The starting design was a nanobody modelled against D,D-heptose 1,7-bisphosphate phosphatase from Sphingomonadaceae, gripping it with all three CDR loops and part of the framework. Every structure here was computed, and every change in binding was a model's estimate rather than a measurement.

Target sequence: MPKKVAFLDRDGVINVDIGYLHRVEDLAYLPNALAGAARLVDLGYALVVTTNQSGIGRGFYDAAAFETLMHRIGADFARNGAPLLAVYHCPHLPEAGCSCRKPSPGMLLQAAREQDIDLAASVMIGDKMSDLEAARAAGVGRGILIGSQGIEQLGSNETAVPDLVAAADWMEARDGHQIGAMDALKQLRD

Starting nanobody: QVQLQESGGGLVQAGGSLRLSCAVSGITFSYANMYWYRQAPGKQRELVAIIFRFGNTIYADSAKGRFTISRDNTKNTVYLQMDNLKPEDTAVYYCNAEYNSRGYWGQGTQVTVSS

Structure prediction before any mutation:
Amino acid sequence: MPKKVAFLDRDGVINVDIGYLHRVEDLAYLPNALAGAARLVDLGYALVVTTNQSGIGRGFYDAAAFETLMHRIGADFARNGAPLLAVYHCPHLPEAGCSCRKPSPGMLLQAAREQDIDLAASVMIGDKMSDLEAARAAGVGRGILIGSQGIEQLGSNETAVPDLVAAADWMEARDGHQIGAMDALKQLRD
Amino acid sequence: QVQLQESGGGLVQAGGSLRLSCAVSGITFSYANMYWYRQAPGKQRELVAIIFRFGNTIYADSAKGRFTISRDNTKNTVYLQMDNLKPEDTAVYYCNAEYNSRGYWGQGTQVTVSS
Repeated sequence: MPKKVAFLDRDGVINVDIGYLHRVEDLAYLPNALAGAARLVDLGYALVVTTNQSGIGRGFYDAAAFETLMHRIGADFARNGAPLLAVYHCPHLPEAGCSCRKPSPGMLLQAAREQDIDLAASVMIGDKMSDLEAARAAGVGRGILIGSQGIEQLGSNETAVPDLVAAADWMEARDGHQIGAMDALKQLRD
Repeated sequence: QVQLQESGGGLVQAGGSLRLSCAVSGITFSYANMYWYRQAPGKQRELVAIIFRFGNTIYADSAKGRFTISRDNTKNTVYLQMDNLKPEDTAVYYCNAEYNSRGYWGQGTQVTVSS
């Protein structure tokens, strides 16, 4: 059965964005990131990280440094009931013309193929409109913006929230609202 | 559309100073990370300095202690103050904006440092 997934950006969603975070000793989680991730898992979403990492293409750090940091994040997430299904990254500069850097959908499409993901049943959670643009291009069913960058551009299946717990709240309410509305309509017919 | 317009280049004697400006339009400037690059004849383009949307900065080793990047979000402008200039600083200097994960480039301004 295809999985429903919460696609997570890393910087500005999971961890404090300090610019080119690549060392474990500089890692700081955002408030409610671990708790919110666990809530998404409890709602039936597997977690996939998709992250632009142009620091690699710039030569500020290498893929090994990125993998070491993600191993630590993965361990912390697993310990908190929020195991990561997979991690995808784009190492390219913005002007490289690659297919993987968000807002291009390449990492999302690759994840869907490799992990058997139902994109229409899935959600993208990012702190920039480029995250939601990638999700739209890939056919991901919902988008959540952490913060306010681009809030005026959100569509009907998208929202803005302050953190991952609020993201999980929105997902839970929307799933329950949809079911409750169908039940209410059935009651009225009777 | 997005436009980046550099200014402030020119000819200067070694030991002198220049201030480069880059005016930006077509994006929400306060959400952009701003970069200065330079390219000397026959060399690859190299990073000089970064100022992130949050105001923190990174400098290339060649720029540390001599160059200062700054931004004025009310004027949608990034600056590069270059002090104690050396002939090795002669290059075309480019402004670059990273906004919504996309990159945008200016046309460049020539800086020439005579010995």

Numbering runs sequentially along each chain, not by an antibody scheme. CDR2 lay against the target's D17 to Y20 loop and F60, while the nanobody's Y35 and Y37 met target Y20 and R58. CDR3 made polar contacts with target N52, R101, M129, S130 and E133. All mutations below are in the nanobody.

The first candidate combined Y31F and S101D, and predicted affinity rose. Position 31 rested on target Q149 with either ring. The aspartate kept serine's hydrogen bonds to target N52 and S130 and added a salt bridge to target R101. That new charge pair is the likelier source of the gain, despite target D131 nearby, though it was not tested alone. This became the current lead.

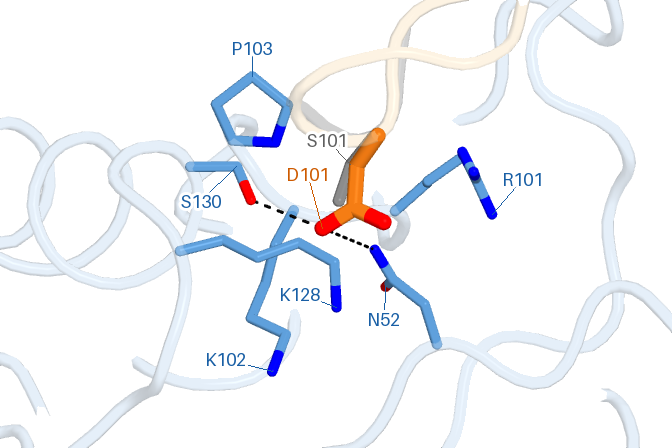
S101D, with the old side chain in gray, the new one in orange and target residues including N52, R101 and S130 in blue. Only one of the repeated predictions is pictured each time, with dashes for its possible hydrogen bonds; the text goes by what most predictions agree on, which may be fewer bonds.

R53S, E98L and Y99W together were predicted to be severely damaging. They removed the salt bridges from R53 to target D17 and from E98 to target R101, while enlarging a residue that only grazed target Q149. The model could no longer place the nanobody reliably, so the blame cannot be divided.

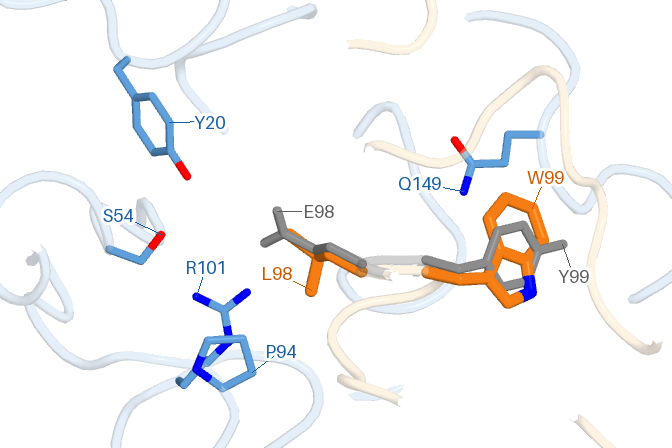
E98L and Y99W laid onto the earlier design's pose, near target Y20, R101 and Q149.

With N56L and Y99F, the modelled interaction got much weaker. N56 had hydrogen-bonded to the backbone of target I18, which a leucine side chain cannot do. Position 99 remained marginal, and the nanobody's L47 lost its contact with target F60. The missing hydrogen bond is a plausible contributor.

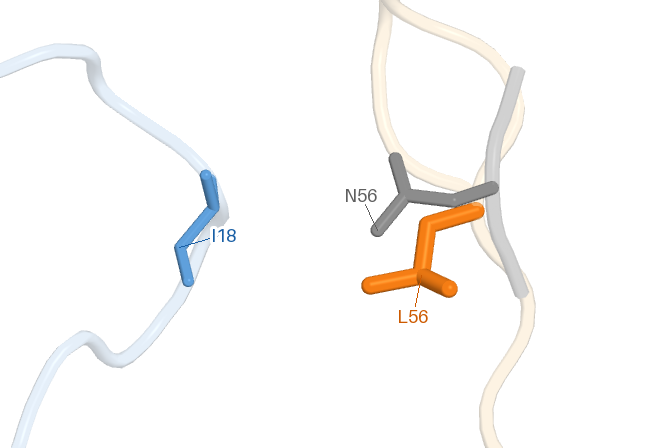
N56L beside target I18.

N100T, on its own, was expected to hurt badly. The asparagine had nestled against target M129 and S130, hydrogen-bonding to their backbone and to E133. Threonine hardly reached this patch, suggesting that a shorter, branched side chain cannot stand in for the amide.

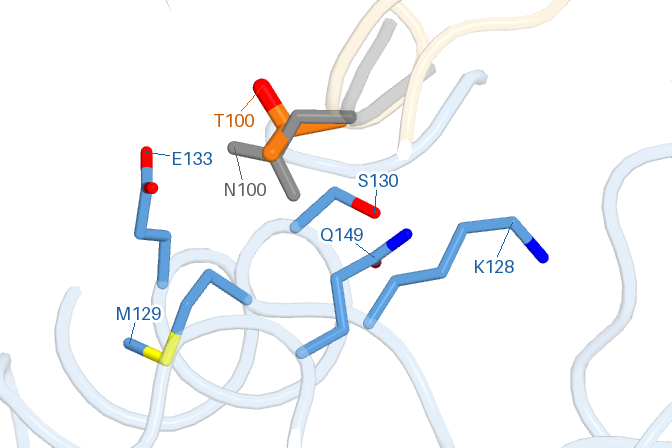
N100T with target M129, S130 and E133.

Next came I50A with Y99S, and predicted affinity fell sharply. Alanine gave up most of isoleucine's packing on target F60, and serine drifted clear of the target. Contacts appeared elsewhere, including a salt bridge from E98 to target R58, but apparently could not compensate.

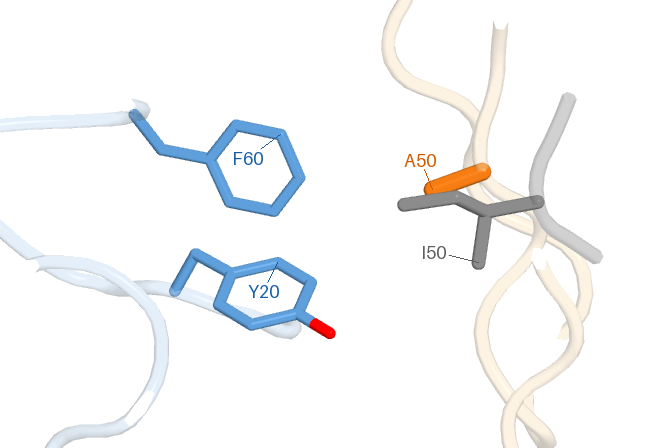
I50A near target Y20 and F60.

Pairing Y99W with R102K weakened the modelled interaction. R102 had lain against target P103 and formed a salt bridge with E133, whereas lysine only brushed them. Since tryptophan stayed as peripheral as tyrosine, the loss probably reflects arginine's longer reach and broad, flat tip.

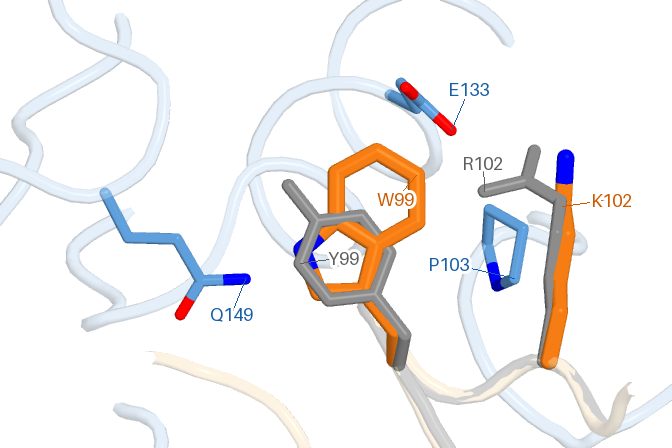
R102K and Y99W with target P103, E133 and Q149.

F31K plus N100D was predicted to be highly damaging. Lysine still leaned on target Q149, and aspartate kept the hydrogen bonds to the backbone of target M129 and S130. However, it put a negative charge beside target E133, formerly a hydrogen-bond partner, making repulsion a reasonable suspect.

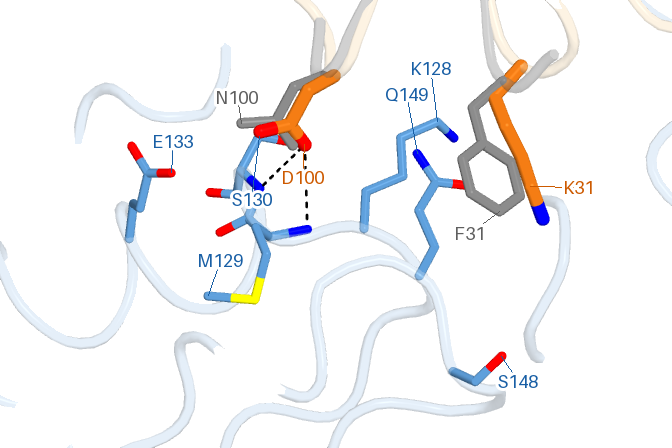
N100D and F31K with target M129, S130, E133 and Q149.

Another candidate carried F31K, F54N and N100D, and predicted affinity dropped steeply. The like charges at target E133 recurred, and N54 lost most of phenylalanine's contact with target D17 and I18, although Y99 settled onto target Q149. Because the other two mutations had already fared poorly together, this said little about F54N.

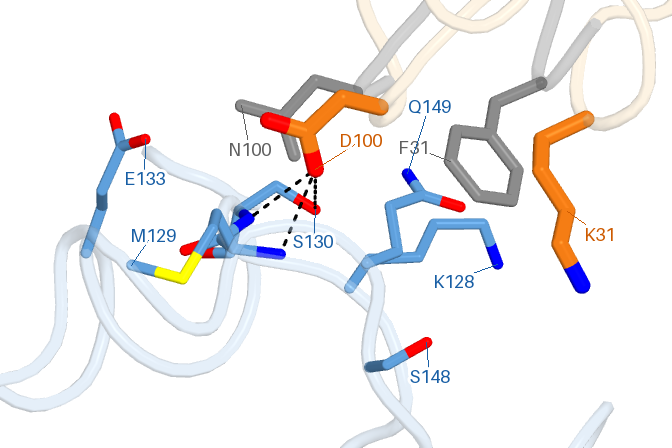
N100D and F31K in the candidate that also carried F54N, near target S130, E133 and Q149.

The combination of R53K, N100E and R102D was expected to hurt greatly. No dependable binding pose emerged. Two of target E133's partners had become acids, which would plausibly repel it, and the arginine paired with target D17 had been replaced too.

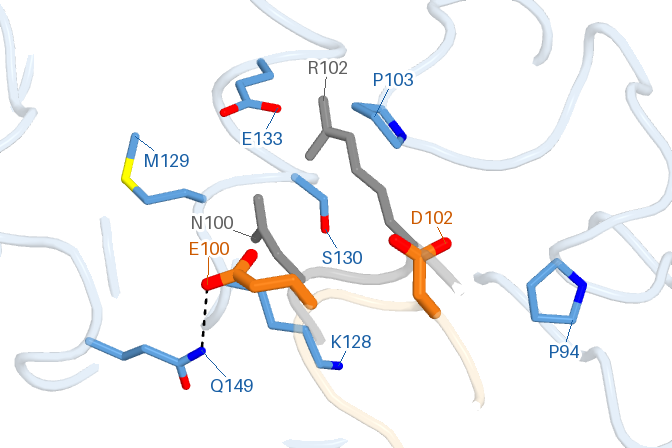
N100E and R102D near target M129, S130 and E133.

Under F31W, D101R and R102K, the modelled interaction became far weaker. Again the nanobody's placement was uncertain. Reversing the charge at its position 101 would set a bulky cation against the target's own R101, though the larger ring near target Q149 and the lysine near E133 may have contributed.

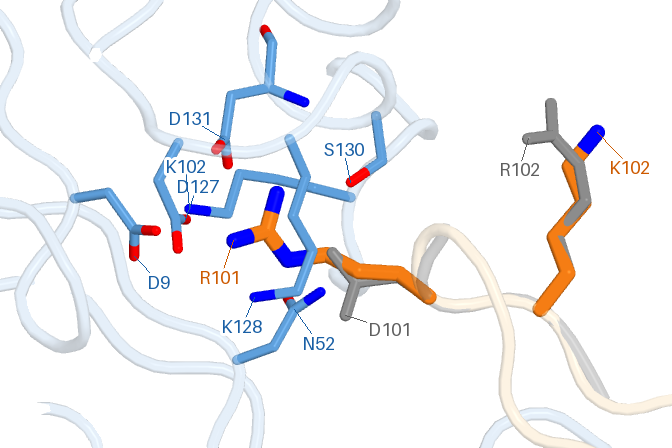
D101R and R102K laid onto the earlier design's pose, near target N52, K102, S130 and D131.

The single mutation F52L was predicted to be advantageous. Phenylalanine had pressed on target G19 and Y20, while leucine touched I18, G19 and Y20 only lightly. The contacts do not explain the gain, although a smaller side chain may sit more comfortably against this loop. The candidate became the current lead.

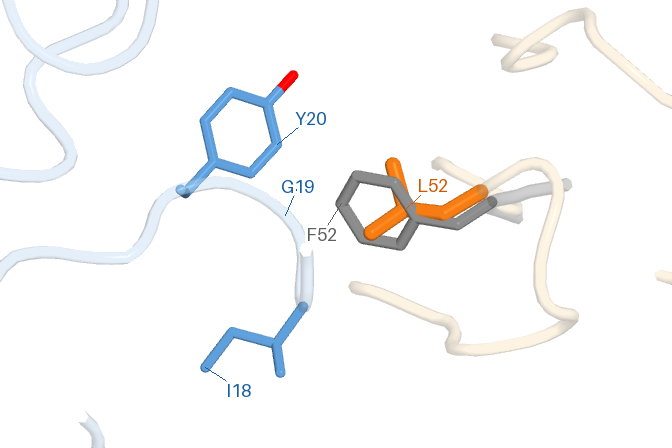
F52L against target I18, G19 and Y20.

E98Y sent predicted affinity far down. It exchanged the acid that paired with target R101 for a large neutral ring, and the model found no convincing pose. Together with the earlier candidate containing E98L, this suggests that the salt bridge helps anchor CDR3.

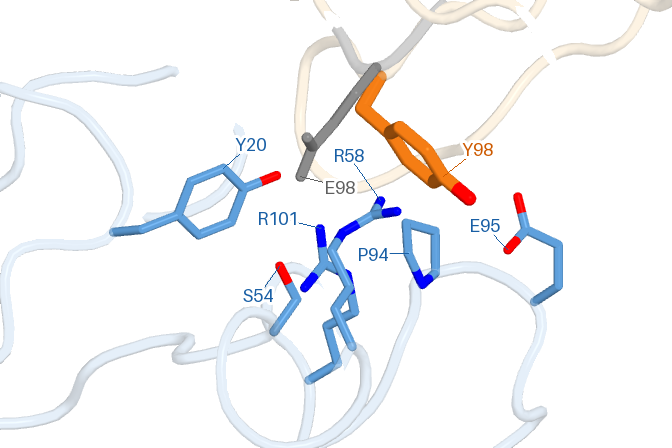
E98Y laid onto the earlier design's pose, near target Y20, R58 and R101.

L52Y was expected to hurt. Tyrosine gained a hydrogen bond to target D17 and packed against D17 and G19, so the contacts alone would have suggested otherwise. With leucine now preferred over both aromatics, a ring may simply be too bulky here. L52 stayed.

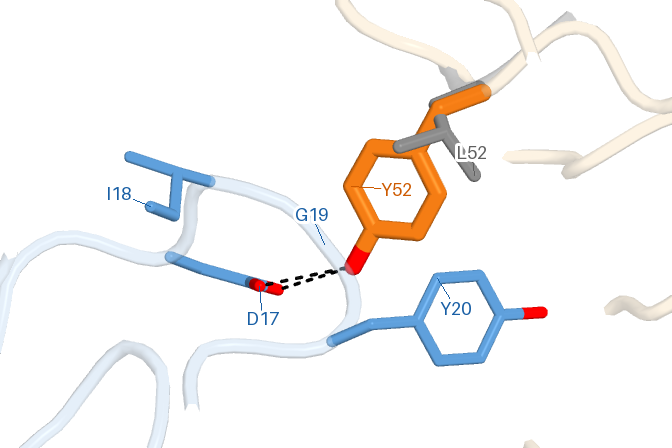
L52Y beside target D17, I18, G19 and Y20.

I50R with Y99F made the modelled interaction much weaker. Arginine lay across target Y20 and F60, but the nanobody's I58 lost its packing on Y20 and F99 had no stable contact. A salt bridge from E98 to target R58 again failed to offset the loss. Isoleucine may suit this aromatic patch better than either a tiny or a long, charged residue, though both replacements came with a change at position 99.

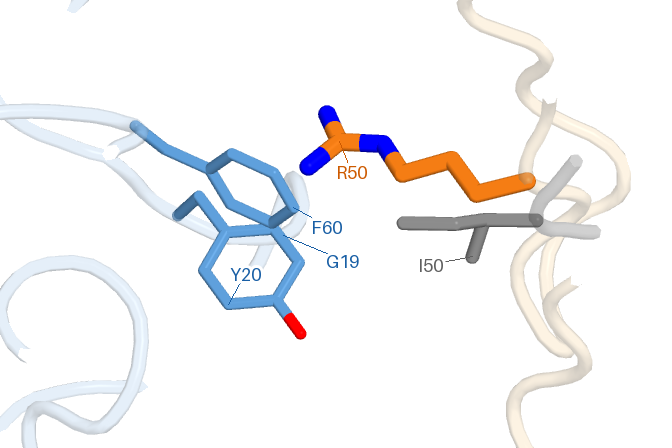
I50R near target G19, Y20 and F60.

With F31Y, F54N and G103V, predicted affinity rose. The restored tyrosine still rested on target Q149. N54 traded packing on target D17 for a hydrogen bond to the backbone of I18, and valine packed against target P94 and E95, which glycine had scarcely touched. N100 lost its hydrogen bond to target E133. Either new contact could account for the gain, and all three mutations were kept.

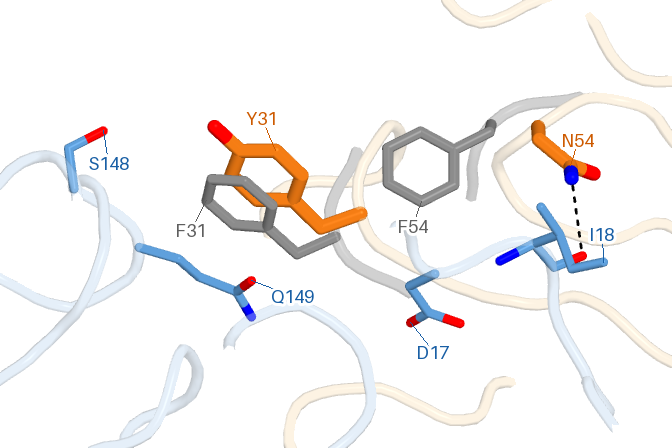
F31Y and F54N with target D17, I18, S148 and Q149.

That candidate was the best overall, with a confidently modelled interface and much higher predicted affinity than the start. Its net changes were F52L, F54N, S101D and G103V.

Final nanobody: QVQLQESGGGLVQAGGSLRLSCAVSGITFSYANMYWYRQAPGKQRELVAIILRNGNTIYADSAKGRFTISRDNTKNTVYLQMDNLKPEDTAVYYCNAEYNDRVYWGQGTQVTVSS

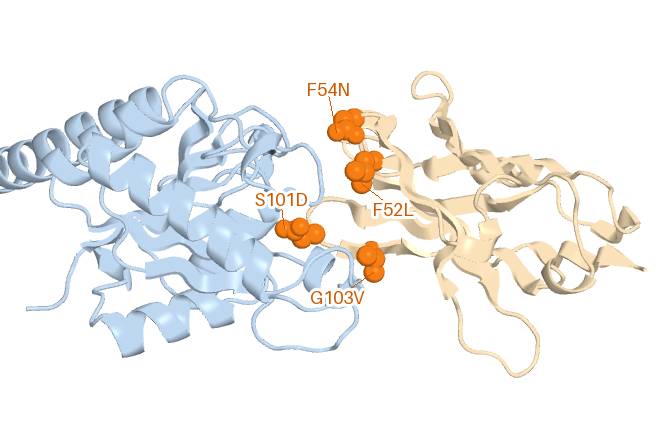
The whole final complex, with the target in pale blue, the nanobody in pale orange and side chains that differ from the start as orange spheres.

For this target, the predictions favor a CDR3 with closely matched polar chemistry: acids at 98 and 101 for target R101, asparagine at 100 for the backbone of target M129 and S130, and arginine at 102 for target E133. Valine at 103 can cover target P94 and E95, alongside the framework's R45 and W105 on E95. In CDR2, they favor medium-sized hydrophobic residues at 50, 52 and 58 against target G19, Y20 and F60, and an amide within reach of the target's I18 backbone. The nanobody's Y35 and Y37 held target Y20 and R58 at both start and finish but were never varied, while either tyrosine or phenylalanine served at 31.

The changes to avoid, by the same predictions, are threonine at 100, aromatics at 52 and losing the acid at 98. Evidence from combined mutations also argues against acids facing target E133, a positive charge facing target R101, lysine at 102, leucine at 56, and alanine or arginine at 50.